# Reading a minibinder interface, residue by residue

A tryptophan on a β-strand was the landmark of this site, which spanned several strands and a helix of a halobacterial output domain-containing protein from Actinomycetes. The structures and binding effects described here were predicted by a model, and experiments might show otherwise.

Target sequence: MDGYEDRAHLEWWANRSTCLARIPVRLRQAAVPDDRAWDAVVSAPLDSGAREDMQFLIEASPYFTLRFADDSVNEVEVERSGDGSRLRLSAVPET

Starting minibinder, 63 residues: NPPPYPRSPLMEALAEFQRLARKKGLTDDEIIEEFRKYVKGSEDPERDIAMFKRMLEIHRRLN

Here is the predicted structure of the unmutated complex.
């Protein structure tokens, strides 16, 4: 993908020990430079069942762990793009 | 690392039943029967069971 050079995984953890989804993605920094946000595309296309599962998880809780190749993590809120497999990721603010 | 987001009783049940699956190599039917006992007193056990079955399927497909 043009501009999607960083590789990462989106992880949906049901609890401390159970990861229900671990989805490889490719990232691009979002156009708003100070917002810790990324545009992402799933590295391999999801079939219709996997897309439904992804939507189900987002609706249950939109908060995922974004795990980078160096094993660093950010907690992110995930939104699906209207373009199918594209995602917008926003860093979760700390309180 | 603990999840940063709110947990529900169903998510806590997943922790218990993932532990059982790892320990014993239980079949899907056996894990579902154990989960049925866990949610027996919940407001809507059939919905909880359907949700748990969906999450087992999601784990298989997306992991």
């Amino acid at each position: 993908m043009d501009g999607y050079e960083d590789r990462a995984h989106l992880e949906w953890w049901a609890n401390r020990s159970t990861c229900l989804a671990r989805i490889p993605v490719r990232l691009r920094q979002a156009a708003v430079p100070d917002d810790r946000a990324w545009d992402a595309v799933v590295s391999a296309p999801l079939d219709s069942g996997a897309r439904e599962d992804m939507q189900f998880l987002i609706e249950a809780s939109p908060y995922f762990t974004l795990r980078f190749a160096d094993d660093s993590v950010n907690e992110v809120e995930v939104e699906r793009s209207g373009d199918g497999s594209r995602l917008r990721l926003s860093a979760v603010p700390e309180t | 690392n603990p999840p940063p987001y709110p947990r529900s009783p169903l998510m806590e049940a997943l922790a218990e039943f993932q532990r059982l699956a790892r320990k014993k190599g239980l079949t899907d039917d056996e894990i579902i029967e154990e989960f049925r006992k866990y949610v027996k007193g919940s407001e809507d056990p059939e919905r909880d069971i359907a949700m748990f079955k969906r999450m087992l399927e999601i784990h298989r497909r997306l992991n």

That tryptophan, the target's Trp12, met Met11 in binder helix 1. The binder's N-terminal loop reached the target's Tyr63 and Glu75, while helix 3 lay across the target's Leu20, Asp53, Phe56 and Leu57. Each mutant was made from, and compared with, the current lead, initially this starting design.

## The helices and the N-terminal loop

L14V shortened a leucine in binder helix 1 that had no lasting contact with the target. With this mutation, predicted binding stayed about the same, and the starting design was kept. Valine made no lasting contact either, suggesting that the position contributed little directly, although contacts shifted elsewhere.

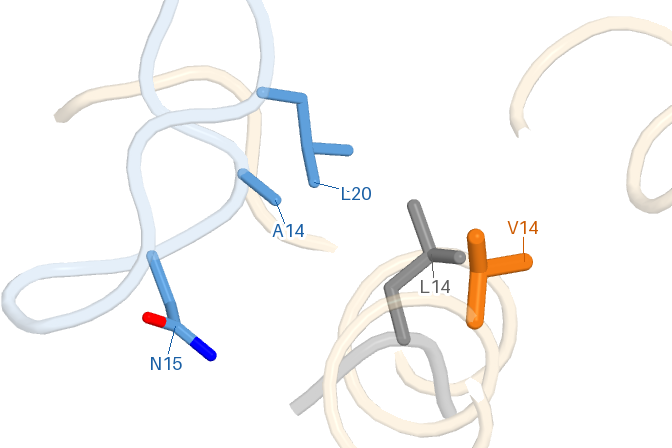
L14V, with the old side chain in gray, the new one in orange, and target residues Ala14, Asn15 and Leu20 in blue. In every panel, a dashed line is a polar contact in that particular model; the text counts only contacts that most of the models share.

R54D reversed a charge in helix 3, where arginine had formed a salt bridge with the target's Asp53, hydrogen-bonded to its Glu52 backbone and leaned against its Phe56. The predicted outcome was a loss of binding. The mutant could not be placed reliably, so its contacts were unknown, but repulsion between the new aspartate and Asp53 was a plausible cause.

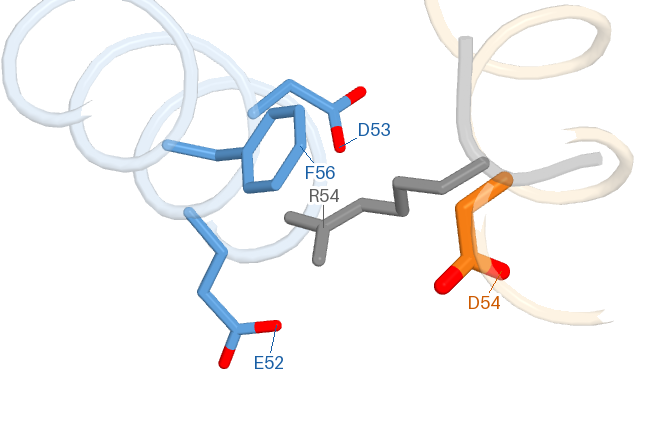
R54D beside target residues Glu52, Asp53 and Phe56.

S8P replaced a serine in the binder's N-terminal loop that made no persistent contact. This mutant was expected to bind far more strongly than the starting design, and it became the current lead. Pro8 only grazed the target's Ala60, while binder Pro4 gained contact with the target's Arg16. Proline restricts backbone rotation, so it may have held the loop in a shape suited to binding.

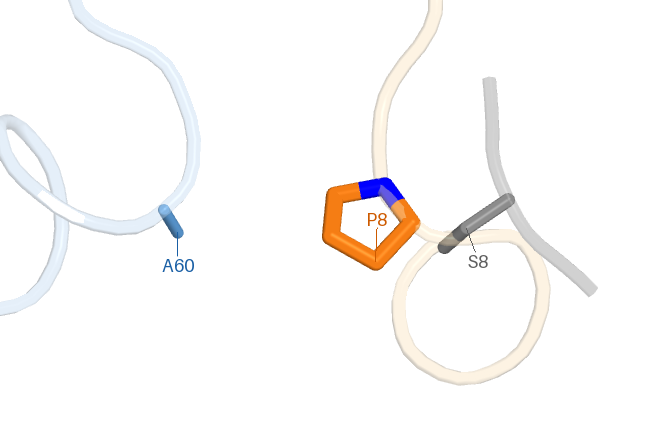
S8P beside the target's Ala60.

E16R reversed the charge of a helix 1 glutamate that had brushed the target's Asn15, Ser17 and Thr18. With arginine there, predicted binding fell sharply. The new residue skimmed only Asn15. Some contacts formed elsewhere, but binder Glu12 lost its backbone hydrogen bond to Asn15, and Pro4 left the target's Arg16. Positive charge may have been unwelcome near that arginine-bearing target loop, although such light contacts hardly explained so large an effect.

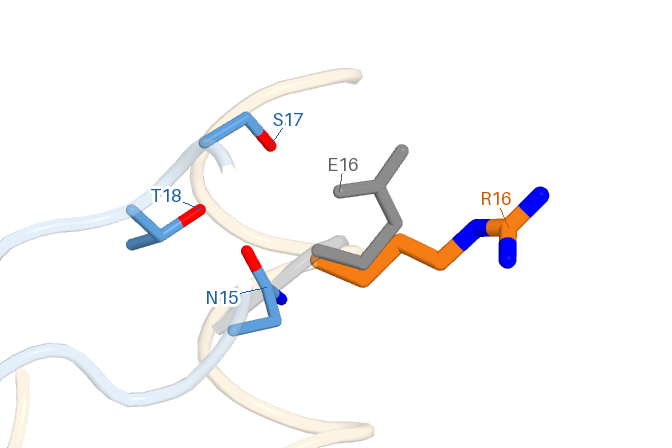
E16R with target residues Asn15, Ser17 and Thr18.

R7L changed a loop arginine that had rested on the target's Trp12 and Ala14 and hydrogen-bonded to Ser61 and the backbones of Trp13 and Tyr63. The computed result was a large loss of binding. Leucine still touched Trp12 and Ala14 but made none of those hydrogen bonds, probably leaving the target's polar groups without a partner.

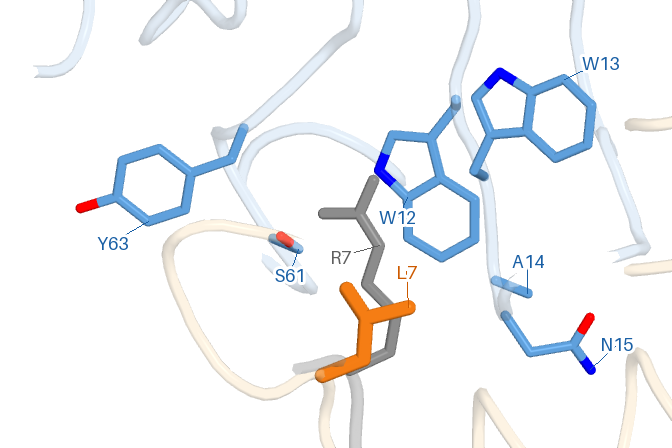
R7L among target residues Trp12, Trp13, Ala14, Asn15, Ser61 and Tyr63.

V39A and H59R came together. Binder Val39, in helix 2, had no regular target contact, whereas His59, in helix 3, lay against the target's Leu20. Binding was expected to be stronger than the current lead's, and both mutations were carried forward. Ala39 stayed off the interface, Arg59 still met Leu20, and binder Arg54 lost its hydrogen bond to the target's Glu52. These contacts did not explain the gain, and neither mutation could be credited alone.

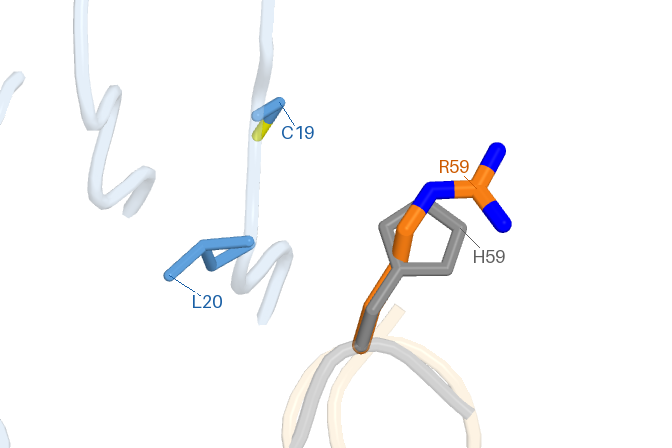
H59R beside target residues Cys19 and Leu20.

## Around the target's Trp12 and Asn15

R7Q placed glutamine at the loop position whose arginine contacted the target's Trp12 and Ala14 and hydrogen-bonded to Trp13, Ser61 and Tyr63. With this mutation, predicted binding rose, and the mutant became the current lead. Glutamine preserved the same packing on Trp12 and Ala14 and all those hydrogen bonds, although binder Ala15 lost a backbone hydrogen bond to the target's Thr18. Taken with R7L, this suggested that the position needed hydrogen bonding rather than positive charge. A neutral amide may also have been less costly to remove from water.

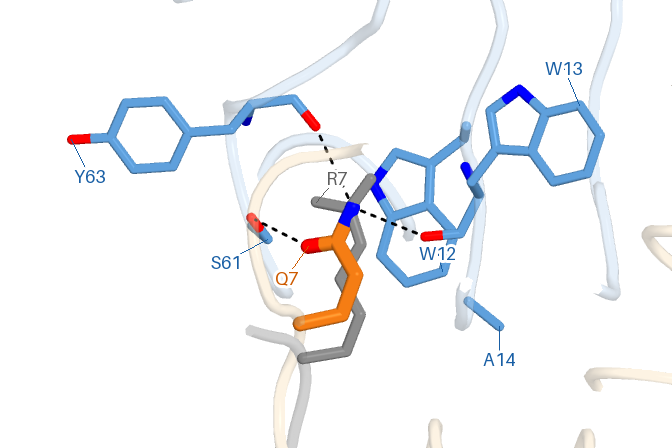
R7Q among target residues Trp12, Trp13, Ala14, Ser61 and Tyr63.

M11Y introduced a ring into helix 1, where methionine had nestled against the target's Trp12 and Ala60. The modelled outcome was a loss of binding. Tyrosine kept both partners and also reached the target's Phe56, so lost contacts could not account for the result. Perhaps flexible methionine fitted the space better than a rigid ring with a polar tip.

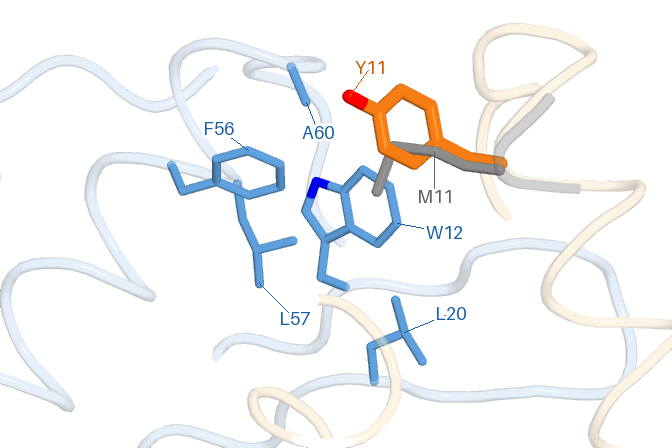
M11Y with target residues Trp12, Leu20, Phe56, Leu57 and Ala60.

E16F replaced the helix 1 glutamate, which in this lead only grazed the target's Asn15. The mutant was expected to bind far more weakly than the current lead. Phenylalanine found no stable partner, the binder shifted, and its Asn1, Pro2 and Pro3 lost their contacts with the target's Val73 and Arg16. Since arginine had also fared poorly, glutamate may have helped indirectly, through its negative charge or by stabilizing the binder's fold.

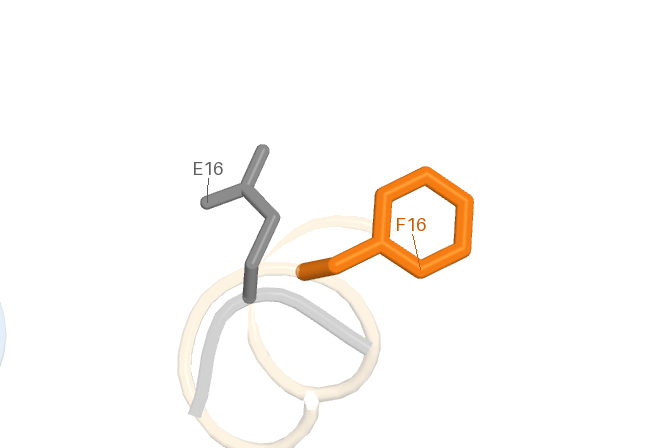
E16F, with the old binder overlaid on the new pose and no target residue near enough to draw.

E12F altered another helix 1 glutamate, which had a backbone hydrogen bond with the target's Asn15. With phenylalanine in its place, predicted binding dropped steeply. The bond survived and the new residue also pressed against Asn15, but the binder's N-terminus again let go of the target's Val73 and Arg16. Extra contact with a polar residue apparently could not offset losing those contacts or the negative charge.

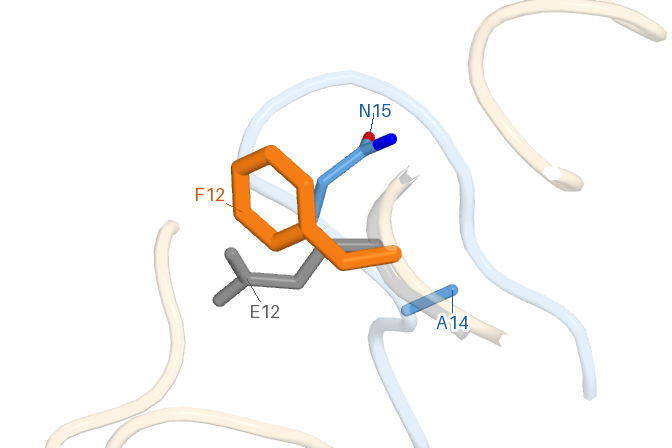
E12F beside target residues Ala14 and Asn15.

## Helix 3 and the C-terminus

I58N was paired with N63F. Binder Ile58 had sat against Asp53, Phe56 and Leu57 of the target helix, while the terminal Asn63 had touched the target's Leu20 and hydrogen-bonded to its Cys19 backbone. The predicted outcome was a large loss of binding. Asn58 retained only Asp53, and Phe63 spread along the target from Cys19 to Arg22 without the hydrogen bond. Losing hydrophobic contact with Phe56 and Leu57 was a likely cost, though the two effects could not be separated.

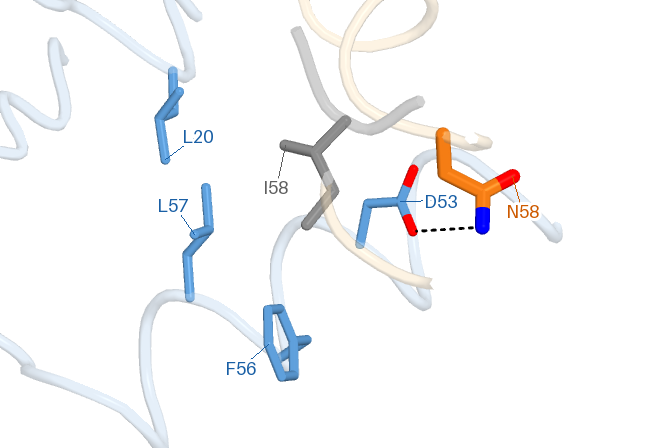
I58N with target residues Leu20, Asp53, Phe56 and Leu57.

R61L and L62Y changed the end of helix 3. Arg61 had contacted the target's Gly49 and Ala50 and formed a salt bridge with Asp53. Leu62 had met the target's Ala21, Ala50 and Asp53, with a main-chain hydrogen bond to Arg22. Expected binding was far weaker than the current lead's.

Leu61 took over Leu62's place and hydrogen bond, while Tyr62 took over Asn63's bond to the target's Cys19. The binder's tail had thus slipped by one residue and given up a salt bridge, either of which could have been costly.

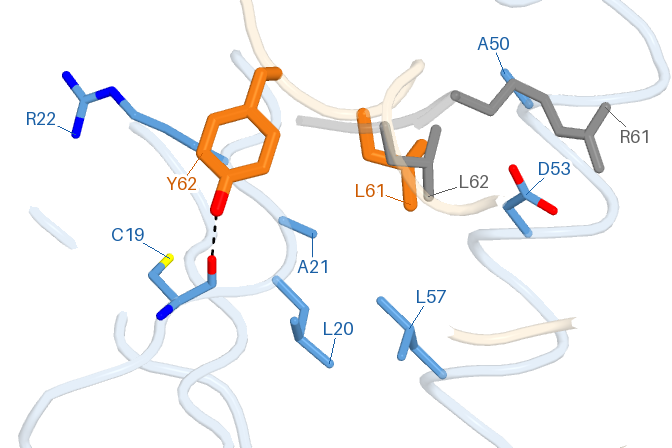
R61L and L62Y, with the old binder overlaid on the new pose, beside target residues Cys19 to Arg22, Ala50, Asp53 and Leu57.

## The N-terminal loop and helical contacts

P4L, at a loop proline resting on the target's Trp13 and Arg16, was combined with E16F, at the glutamate that brushed the target's Asn15. With both mutations, modelled binding went down greatly. The binder shifted, Leu4 only skimmed the target's Phe56, Phe16 had no lasting partner, and the N-terminal contacts with Val73 and Arg16 vanished. E16F alone had already caused a large predicted loss, so the effect of P4L remained uncertain.

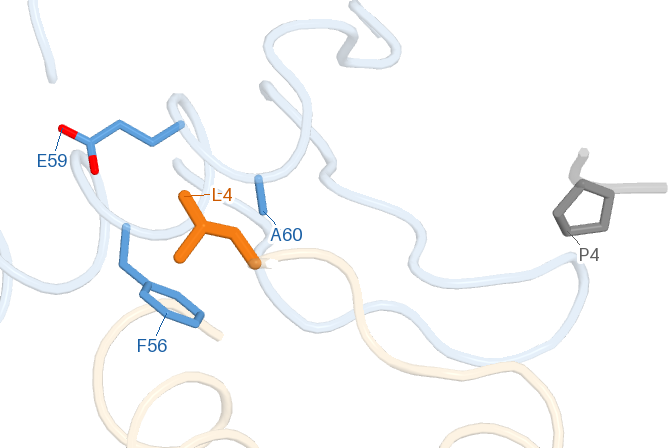
P4L, with the old binder overlaid on the new pose, near target residues Phe56, Glu59 and Ala60.

Q7P and L62F changed the loop glutamine bonded to the target's Trp13, Ser61 and Tyr63, and the helix 3 leucine set against its Ala21, Ala50 and Asp53. The computed outcome was a loss of binding. Phe62 kept leucine's contacts and added the target's Ile23. Pro7 touched Trp12 and Ala14 but lacked the hydrogen bonds, and the N-terminus lost Val73 and Arg16. By analogy with R7L, the missing bonds were the likelier cause, though neither mutation was tested alone.

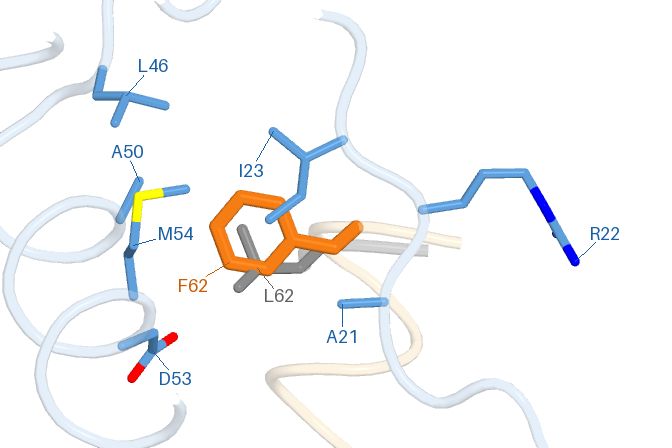
L62F among target residues Ala21, Arg22, Ile23, Ala50, Asp53 and Met54.

Y5W enlarged a loop tyrosine that had lain against the target's Tyr63 and shared a backbone hydrogen bond with its Glu75. This mutant was expected to bind more weakly than the current lead. Tryptophan touched both residues but lost the bond, and binder Pro2 and Pro4 parted from the target's Val73 and Trp13, respectively. The larger ring may have nudged the loop out of place.

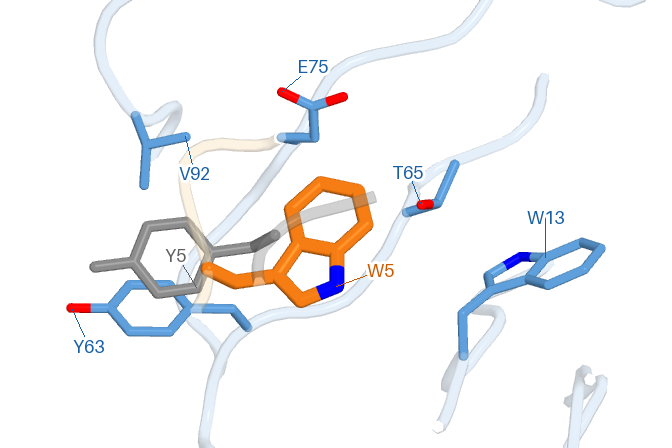
Y5W with target residues Trp13, Tyr63, Thr65, Glu75 and Val92.

Q7V replaced the same hydrogen-bonding loop glutamine, while R59A trimmed a helix 3 arginine that by now only grazed the target's Cys19 and Leu20. With this pair, predicted binding fell a long way. Ala59 still brushed Leu20, but Val7 kept only the target's Trp12 and Ala14, and the N-terminus again lost Val73 and Arg16. This fitted a need for hydrogen bonds at binder position 7, although R59A may have contributed.

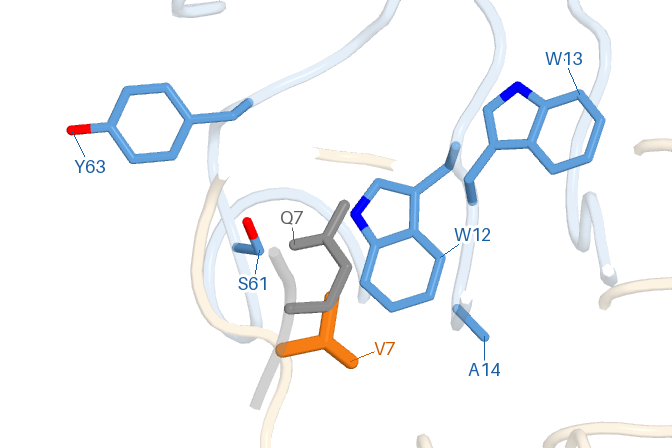
Q7V among target residues Trp12, Trp13, Ala14, Ser61 and Tyr63.

## What the target wanted from a binder

The best design carried R7Q, S8P, V39A and H59R. It was predicted to bind far better than the starting design, with a confidently modelled interface.

Final sequence: NPPPYPQPPLMEALAEFQRLARKKGLTDDEIIEEFRKYAKGSEDPERDIAMFKRMLEIRRRLN

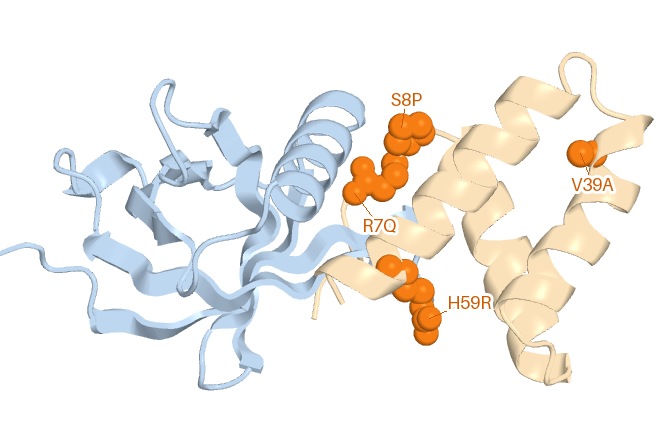
The final complex, with the target in pale blue, the binder in pale orange, and side chains that differ from the start as orange spheres.

In the binder's N-terminal loop, the predictions favored proline at position 8, tyrosine over tryptophan at 5, and a hydrogen-bonding side chain at 7, preferably glutamine, to engage the target's Trp13, Ser61 and Tyr63. In helix 1, they favored methionine over tyrosine at 11, against the target's Trp12, and glutamates at 12 and 16 despite their sparse contacts.

In helix 3, the favored designs offered Arg54 and Arg61 to the target's Asp53, hydrophobic Ile58 to its Phe56 and Leu57, and Leu62 to its Ala21 and Ala50. Of these positions, only 54 was tested alone, and Ala39 and Arg59 were favored only as a pair.

The predictions argued against nonpolar residues at binder position 7, negative charge at 54, phenylalanine at 12 or 16, and arginine at 16. They repeatedly favored preserving the existing fit and polar interactions over adding contact with a larger aromatic ring.